# Designing a nanobody against a CENP-V/GFA domain protein

An isoleucine follows a histidine, a cysteine and a glycine in a loop of the target, a CENP-V/GFA domain-containing protein from Pleosporineae. The starting binder, a 114-residue nanobody, is modelled against this loop. Every structure and outcome here is computed, not measured in an assay.

Target: MTDPAPTKPPLPVFDPQNCQTYPASCHCGIVQYSVLLSPPLAESKVVSCNCSICTRNGYLLVYPERSQLQVKSGEEMLRGYSFGRKRNLHRFCGSCGSAVWFDPRMAEFGDAPPDLLGVNVRMLHGVKVEELDVVHVEDTNL

Starting nanobody: QVQLVESGGGLVQAGGSLRLSCAASGSTLSDYAMGWYRQAPGKQRELVAAIGIYGNLYYADSVKGRFTLSRDNAKNTVYLQMNSLKPEDTAVYYCNVLGIDDYWGQGTQVTVSS

Predicted starting complex, target first:
């Protein structure tokens, strides 16, 4: 009997009294957005997944709901990449290549709420990667 | 507090040229990604050209090959050179820092007559 495959920590409960909005952009600055996180990033567990795309992009991930991310400008420069079952849409800046987030397209695939994005915290302004509480998980890239 | 002033608009015949200027005070423009937007009557404001922090450029498909965006750091000014103008380019043109949506200047009117 194997344990369940607990690859990621449980999602935190959103608390409007303990949240913070982070400005974010690609490296060249053309794609500008914000990410609301609860808890704030310093209190969040950040996921480092060992699957091939996460490894190659160097993702450090949090999973806010879609409404917690707002594109401010430069959406026209965003490109998308999908592979395998073509479910996850990985977004990147078409000019500088920065990997900004991926969209599991949960509503399109009939998944139950909440409707999450996988957000690369490396793009959030002011992040000190060495200070993050990183959880290393195994994911077979479903 | 950044202050941005657009200038250089006017009335021009189709096929003509205009050069728009966006002068900044209170901030150094080279620290930001900057964009030119336009808004025609009854339409939403659209991004037509942008320059990233490191000089990389974006142009909307409708203006590629005709518009050229440049930045003069010594004058703290961004320019939009508009060539081969078409009546469809008629709009009020605005500059702004990318990511800001709660401040807009008066803009500069560009009118292209056929």
């Amino acid at each position: 009997m194997t344990d369940p495959a607990p690859t990621k920590p449980p999602l935190p409960v959103f608390d409007p009294q303990n949240c913070q909005t982070y400005p974010a952009s690609c490296h060249c600055g053309i794609v500008q957005y914000s990410v609301l996180l609860s808890p704030p990033l310093a209190e969040s567990k950040v996921v480092s997944c060992n699957c091939s795309i996460c490894t190659r992009n160097g993702y450090l991930l949090v999973y806010p709901e879609r409404s917690q991310l707002q594109v401010k400008s430069g959406e026209e420069m965003l490109r998308g990449y999908s592979f395998g079952r073509k479910r996850n849409l990985h977004r990147f800046c078409g000019s500088c290549g920065s990997a900004v987030w991926f969209d599991p397209r949960m509503a399109e695939f009939g998944d139950a709420p909440p409707d999450l994005l996988g957000v690369n915290v490396r793009m959030l302004h002011g992040v000190k990667v060495e200070e993050l509480d990183v959880v290393h998980v195994e994911d077979t890239n479903l | 507090q950044v202050q941005l002033v657009e200038s250089g608009g006017g009335l021009v015949q189709a096929g003509g040229s205009l050069r728009l200027s966006c002068a900044a005070s209170g901030s150094t423009l080279s620290d930001y990604a900057m964009g030119w937007y336009r808004q025609a009557p009854g339409k939403q404001r659209e991004l037509v050209a942008a320059i990233g922090i490191y000089g990389n450029l974006y142009y909307a498909d409708s203006v590629k090959g005709r518009f050229t965006l440049s930045r003069d750091n010594a004058k703290n000014t961004v320019y939009l050179q508009m060539n081969s103008l078409k009546p469809e380019d008629t709009a009020v043109y605005y500059c702004n820092v990318l990511g800001i949506d709660d401040y807009w200047g008066q803009g500069t009117q560009v009118t292209v007559s056929s």

Numbering is sequential along each chain and follows no antibody scheme. All substitutions are in the binder, and each trial is compared with the parent, the best design so far.

## 1. G52L

With G52L in CDR2, predicted binding drops sharply. The glycine only grazes target C28 and I30, and the leucine variant has no reliable pose. There may be no room for a side chain so close to the target loop.

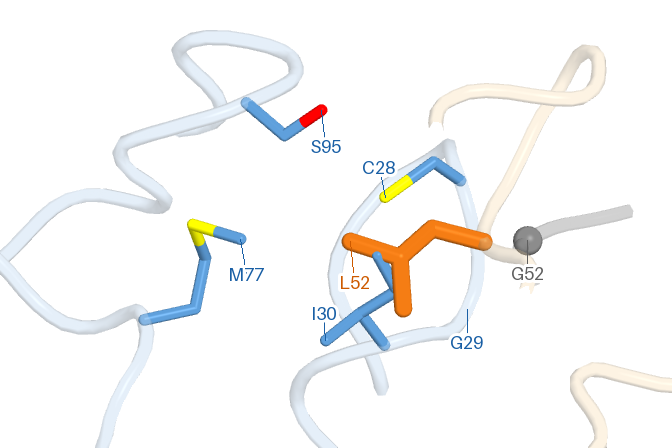
G52L laid onto the parent's pose, with the old residue gray, the new one orange and target residues, including C28 and I30, blue. Each close-up shows one of several predicted models, with close polar atoms joined by dashes; the text follows the consensus of the predictions, so the two can differ.

## 2. L98F

For L98F in CDR3, the predicted direction of binding is upward. Phenylalanine keeps leucine's contacts with target I30 and S73 and also reaches G74, so the ring seems to cover this patch more fully. Elsewhere, binder A33 gains target I30, while binder Y58 loses target E76. This variant becomes the parent.

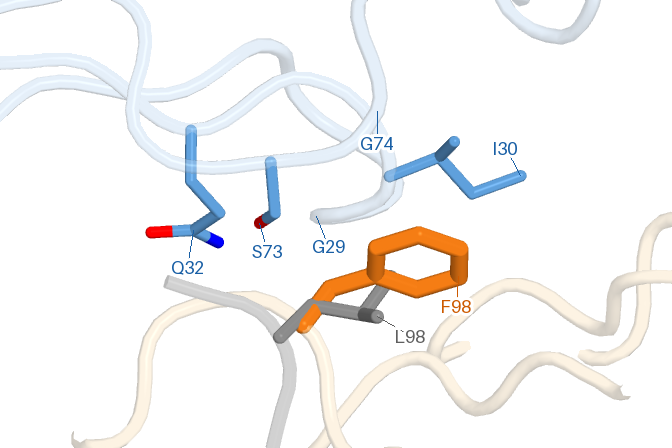
L98F beside target I30, S73 and G74.

## 3. A33P and F98N

The A33P, F98N variant probably binds much less strongly. In the parent, A33 in CDR1 rests on target G29 and I30, and F98 also covers I30. The variant cannot be placed with confidence. Proline may distort CDR1, or polar asparagine may suit the isoleucine poorly.

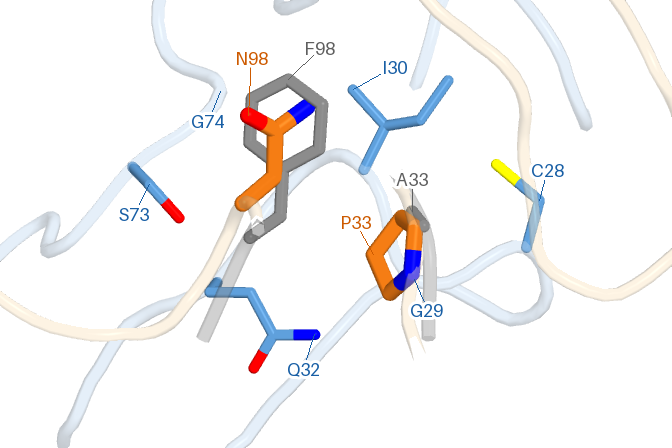
A33P and F98N laid onto the parent's pose near target G29, I30 and S73.

## 4. Y54M and F98W

Y54M with F98W is predicted to be strongly affinity-reducing. Y54 in CDR2 lies against target H27, and F98 against I30, S73 and G74, but no dependable complex emerges once both change. Losing the ring at 54 or adding bulk at 98 could be responsible.

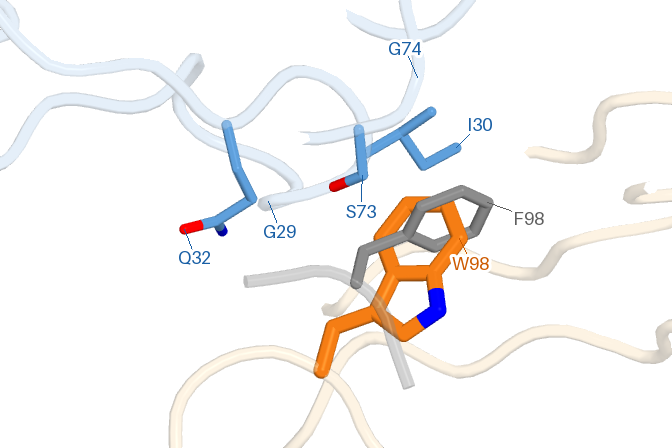
F98W beside target I30, S73 and G74.

## 5. A33S

For the A33S variant, the modelled interface binds far worse. Alanine's methyl group sits against target G29 and I30, whereas serine leaves the pose uncertain. A hydroxyl is plausibly costly to bury against this nonpolar surface.

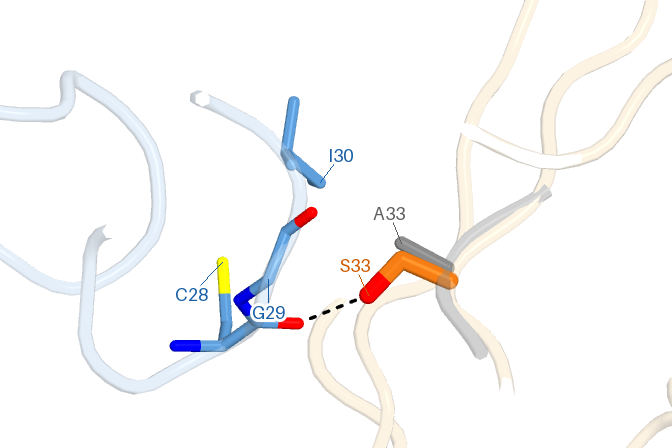
A33S beside target C28, G29 and I30.

## 6. Y54F and F98L

Given Y54F and F98L, predicted binding drops. F54 still meets target H27, but L98 holds only I30, giving up S73 and G74. Binder A33 loses target I30, and binder Y58 regains target E76. Undoing trial 2 could explain the decline, though the effect of removing tyrosine's hydroxyl is not isolated.

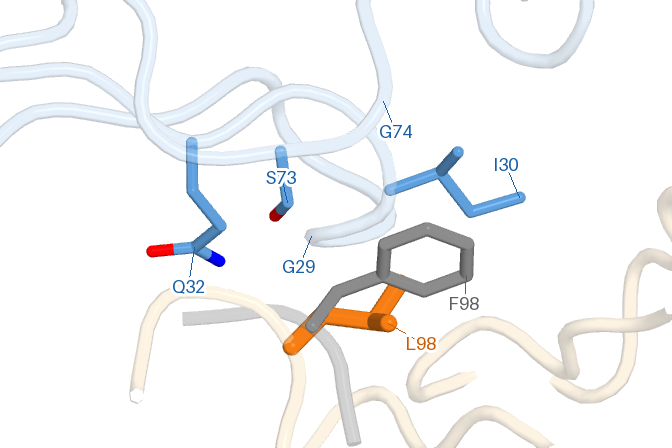
F98L beside target I30, S73 and G74.

## 7. A50W

A50W in CDR2 sends computed binding steeply downward. Alanine just brushes target I30, and tryptophan yields no trustworthy pose. The gap beside I30 is probably too small for an indole ring.

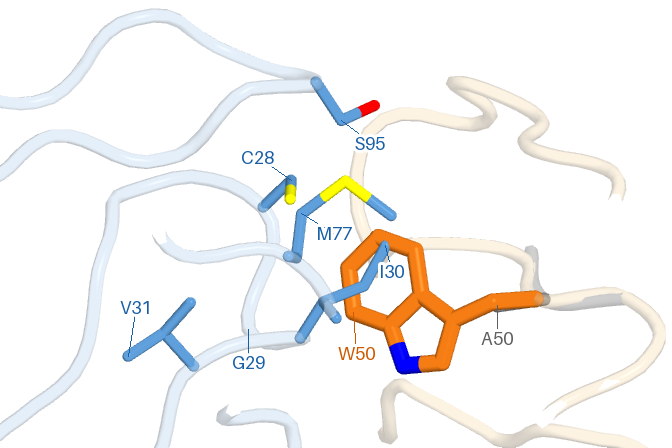
A50W laid onto the parent's pose near target I30, M77 and S95.

## 8. F98T

The F98T variant is expected to bind much less strongly. Phenylalanine spans target I30, S73 and G74, while threonine gives no settled arrangement. Short, branched and partly polar, it likely cannot cover the same surface.

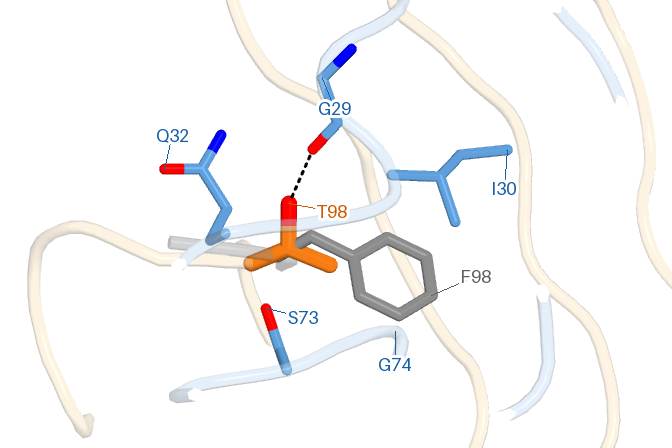
F98T beside target I30, S73 and G74.

## 9. Y54W

Y54W is predicted to be roughly affinity-neutral. Tryptophan keeps tyrosine's packing on target H27, adds hydrogen bonds to that residue's side chain and backbone, and reaches C28. The contacts do not explain why no gain follows. The parent keeps Y54.

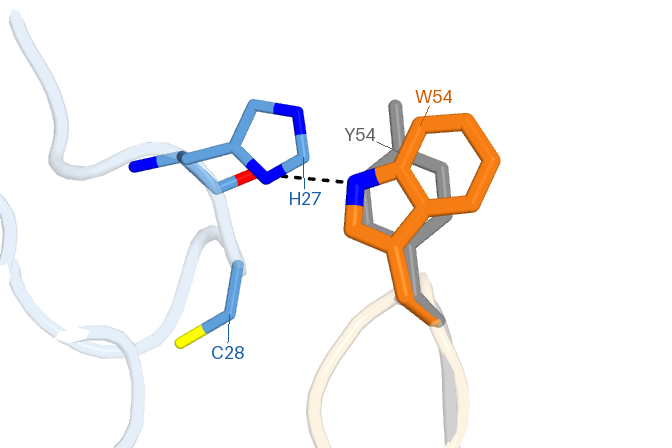
Y54W beside target H27 and C28.

## 10. G52D

With G52D, the interface is predicted to bind far worse. Glycine's light contact with target C28 and I30 gives way to an unresolved pose. Burying a charge may hurt, but leucine also fails here, so lack of space or a need for glycine's flexibility is the simpler inference.

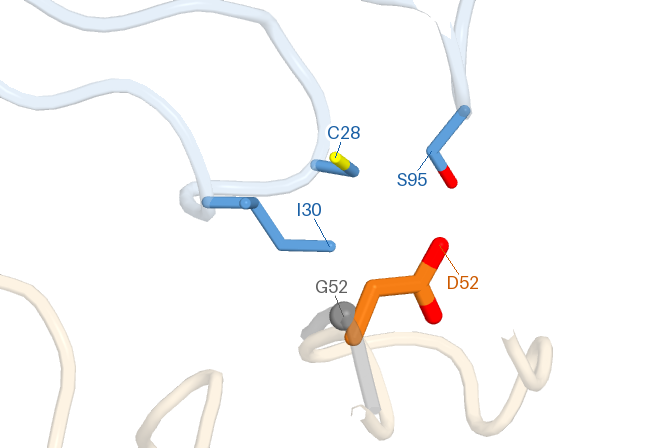
G52D beside target C28, I30 and S95.

## 11. L57P and F98Y

Given L57P and F98Y, modelled binding falls steeply. L57 in CDR2 skims target S95 and F98 covers the I30 patch, but the variant has no credible placement. Proline could disturb the CDR2 backbone, or tyrosine's hydroxyl could fit poorly. This trial cannot separate the two.

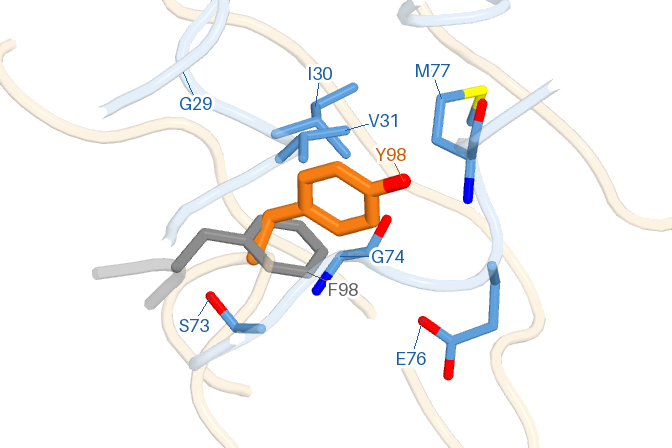
F98Y laid onto the parent's pose near target I30, S73, G74 and E76.

## 12. Y54I

For Y54I, predicted binding moves sharply downward. Tyrosine lies against target H27, and with isoleucine the complex becomes uncertain. A branched aliphatic side chain seems a poor replacement for a flat ring against histidine.

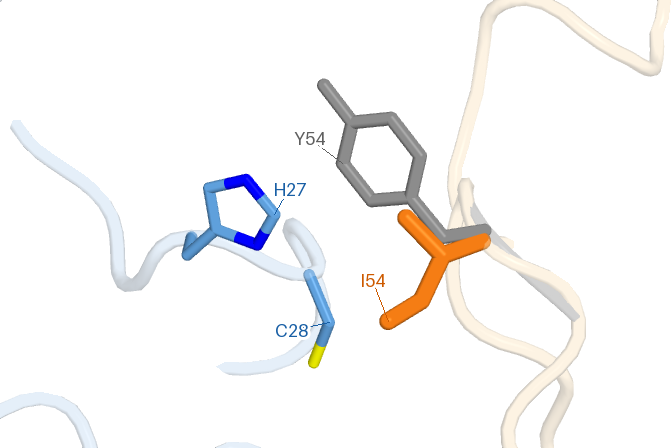
Y54I beside target H27 and C28.

## 13. Y54G

The Y54G variant is expected to bind far more weakly. Glycine removes the side chain that meets target H27, and no reliable pose remains. This again fits a need for a ring, although a looser CDR2 may contribute.

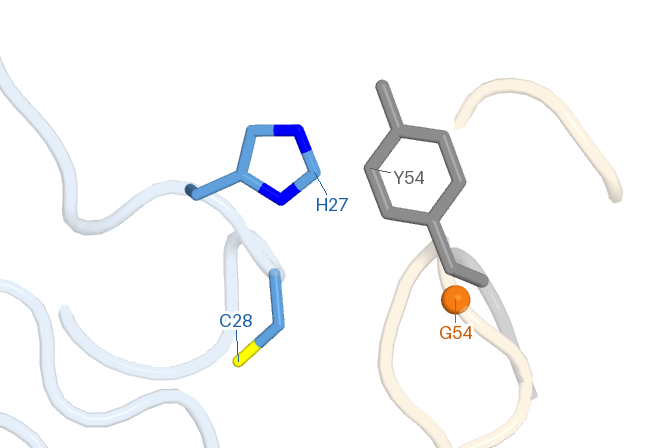
Y54G beside target H27 and C28.

## 14. Y54I and L57F

Y54I with L57F is computed to be strongly affinity-reducing. The parent's Y54 rests on target H27 and its L57 grazes S95, while the variant cannot be positioned reliably. Y54I alone causes a large loss, so little can be learned about F57 except that it offers no rescue.

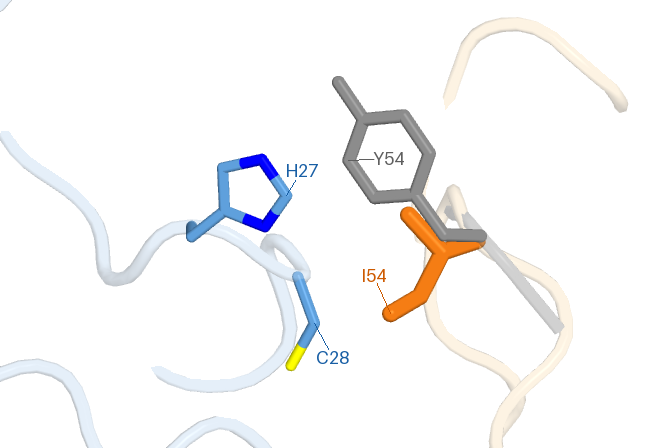
Y54I in the double variant, beside target H27 and C28.

## 15. I53F

For I53F in CDR2, the predicted interface binds worse. Isoleucine packs against target C28, and their backbones share a hydrogen bond. Phenylalanine leaves the pose in doubt, perhaps because its larger ring disturbs that pairing.

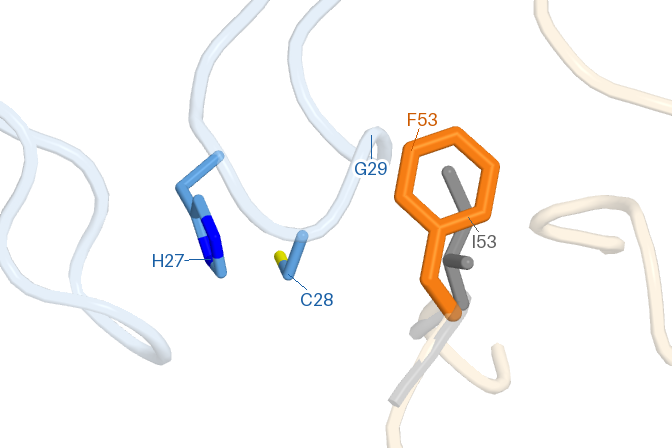
I53F beside target H27, C28 and G29.

## 16. Y58A

With Y58A in CDR2, predicted binding rises greatly. Alanine still touches M77 in the target's helix, as tyrosine does. Binder framework residue L47 gains packing on M77 and a backbone hydrogen bond to target E76, and binder A50 now rests on target I30. In exchange, binder F98 loses target G74, and binder G99 loses its backbone hydrogen bond to target S73.

The tyrosine may act as a spacer whose removal lets its neighbours settle closer to the target. This variant, carrying A58 and F98, becomes the parent.

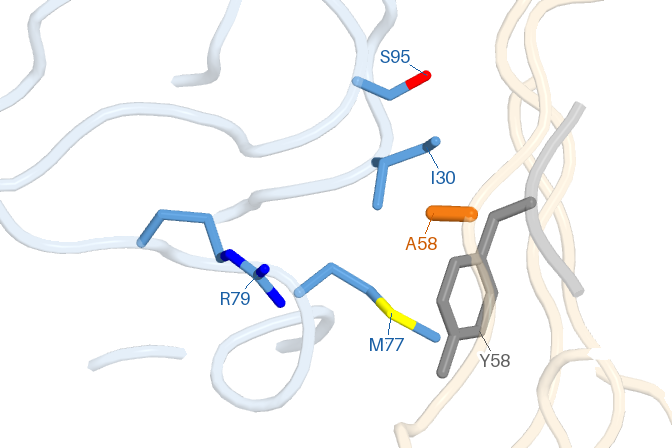
Y58A beside target I30, M77, R79 and S95.

## 17. Y59L and F98M

Y59L with F98M moves computed binding upward. Position 59 in CDR2 only brushes target M77, before and after. Methionine keeps phenylalanine's contacts with target I30 and S73. Binder G99 recovers its hydrogen bond to S73, while binder L47 loses its bond to target E76.

A flexible methionine may fit the adjusted interface better, but neither substitution is tested alone. Both are carried forward.

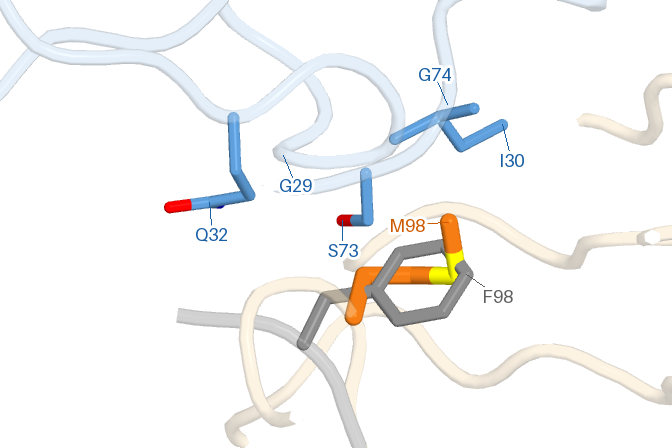
F98M beside target I30, S73 and G74.

## 18. A50L and M98Y

The A50L, M98Y variant is expected to bind much less strongly. A50 and M98 both lie against target I30, and enlarging them together leaves no convincing pose. Crowding at 50 would agree with trial 7 and a poorly fitting Y98 with trial 11, but either could be the cause. The parent stands.

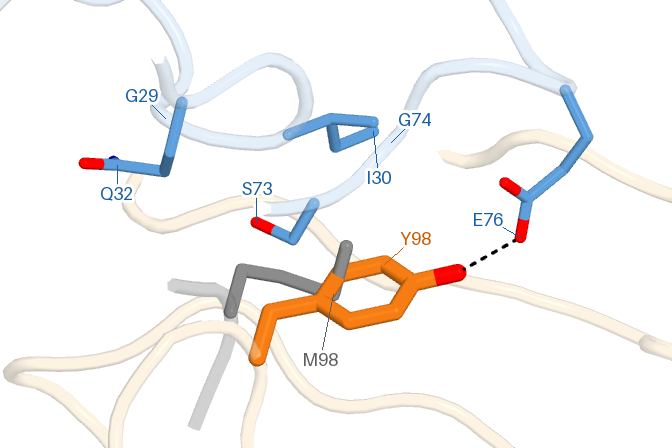
M98Y beside target I30, S73, G74 and E76.

## The final design

The best design comes from trial 17. It differs from the start by Y58A, Y59L and L98M, has a confidently modelled interface and is predicted to bind far better.

Final nanobody: QVQLVESGGGLVQAGGSLRLSCAASGSTLSDYAMGWYRQAPGKQRELVAAIGIYGNLALADSVKGRFTLSRDNAKNTVYLQMNSLKPEDTAVYYCNVMGIDDYWGQGTQVTVSS

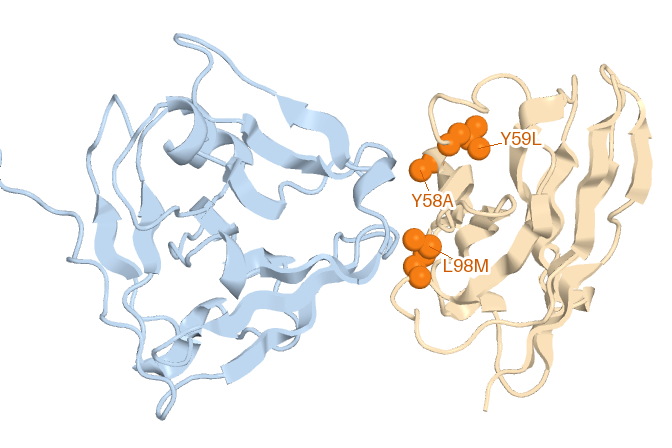
The final complex, with the target pale blue, the binder pale orange and the side chains that differ from the start as orange spheres.

## What this target wants from a binder

The predictions favor a close nonpolar fit around target I30, with alanines at binder positions 33 and 50 and a medium-to-large hydrophobic side chain at 98. Phenylalanine improves on leucine there, and methionine serves in the best design. Next to it, binder G99 makes a backbone hydrogen bond to target S73.

In CDR2, they favor glycine at 52, isoleucine at 53 with its backbone paired to target C28, and an aromatic ring at 54 against target H27, where tyrosine and tryptophan do about equally well. Alanine at 58 is much preferred to tyrosine and shares target M77 with binder L47. Binder N56 and the L57 backbone hydrogen-bond to target S95. Binder K64 lies near the like-charged target R79, a possible repulsion that no trial tests.

The predictions argue against a side chain at 52, bulk at 50, phenylalanine at 53, loss of the ring at 54, and small polar residues at 33 or 98. Prolines at 33 and 57, and tyrosine or tryptophan at 98, appear only in losing pairs, so they remain suspects. On this surface a light contact need not mean spare room, and trimming a side chain can help where adding hydrogen bonds does not.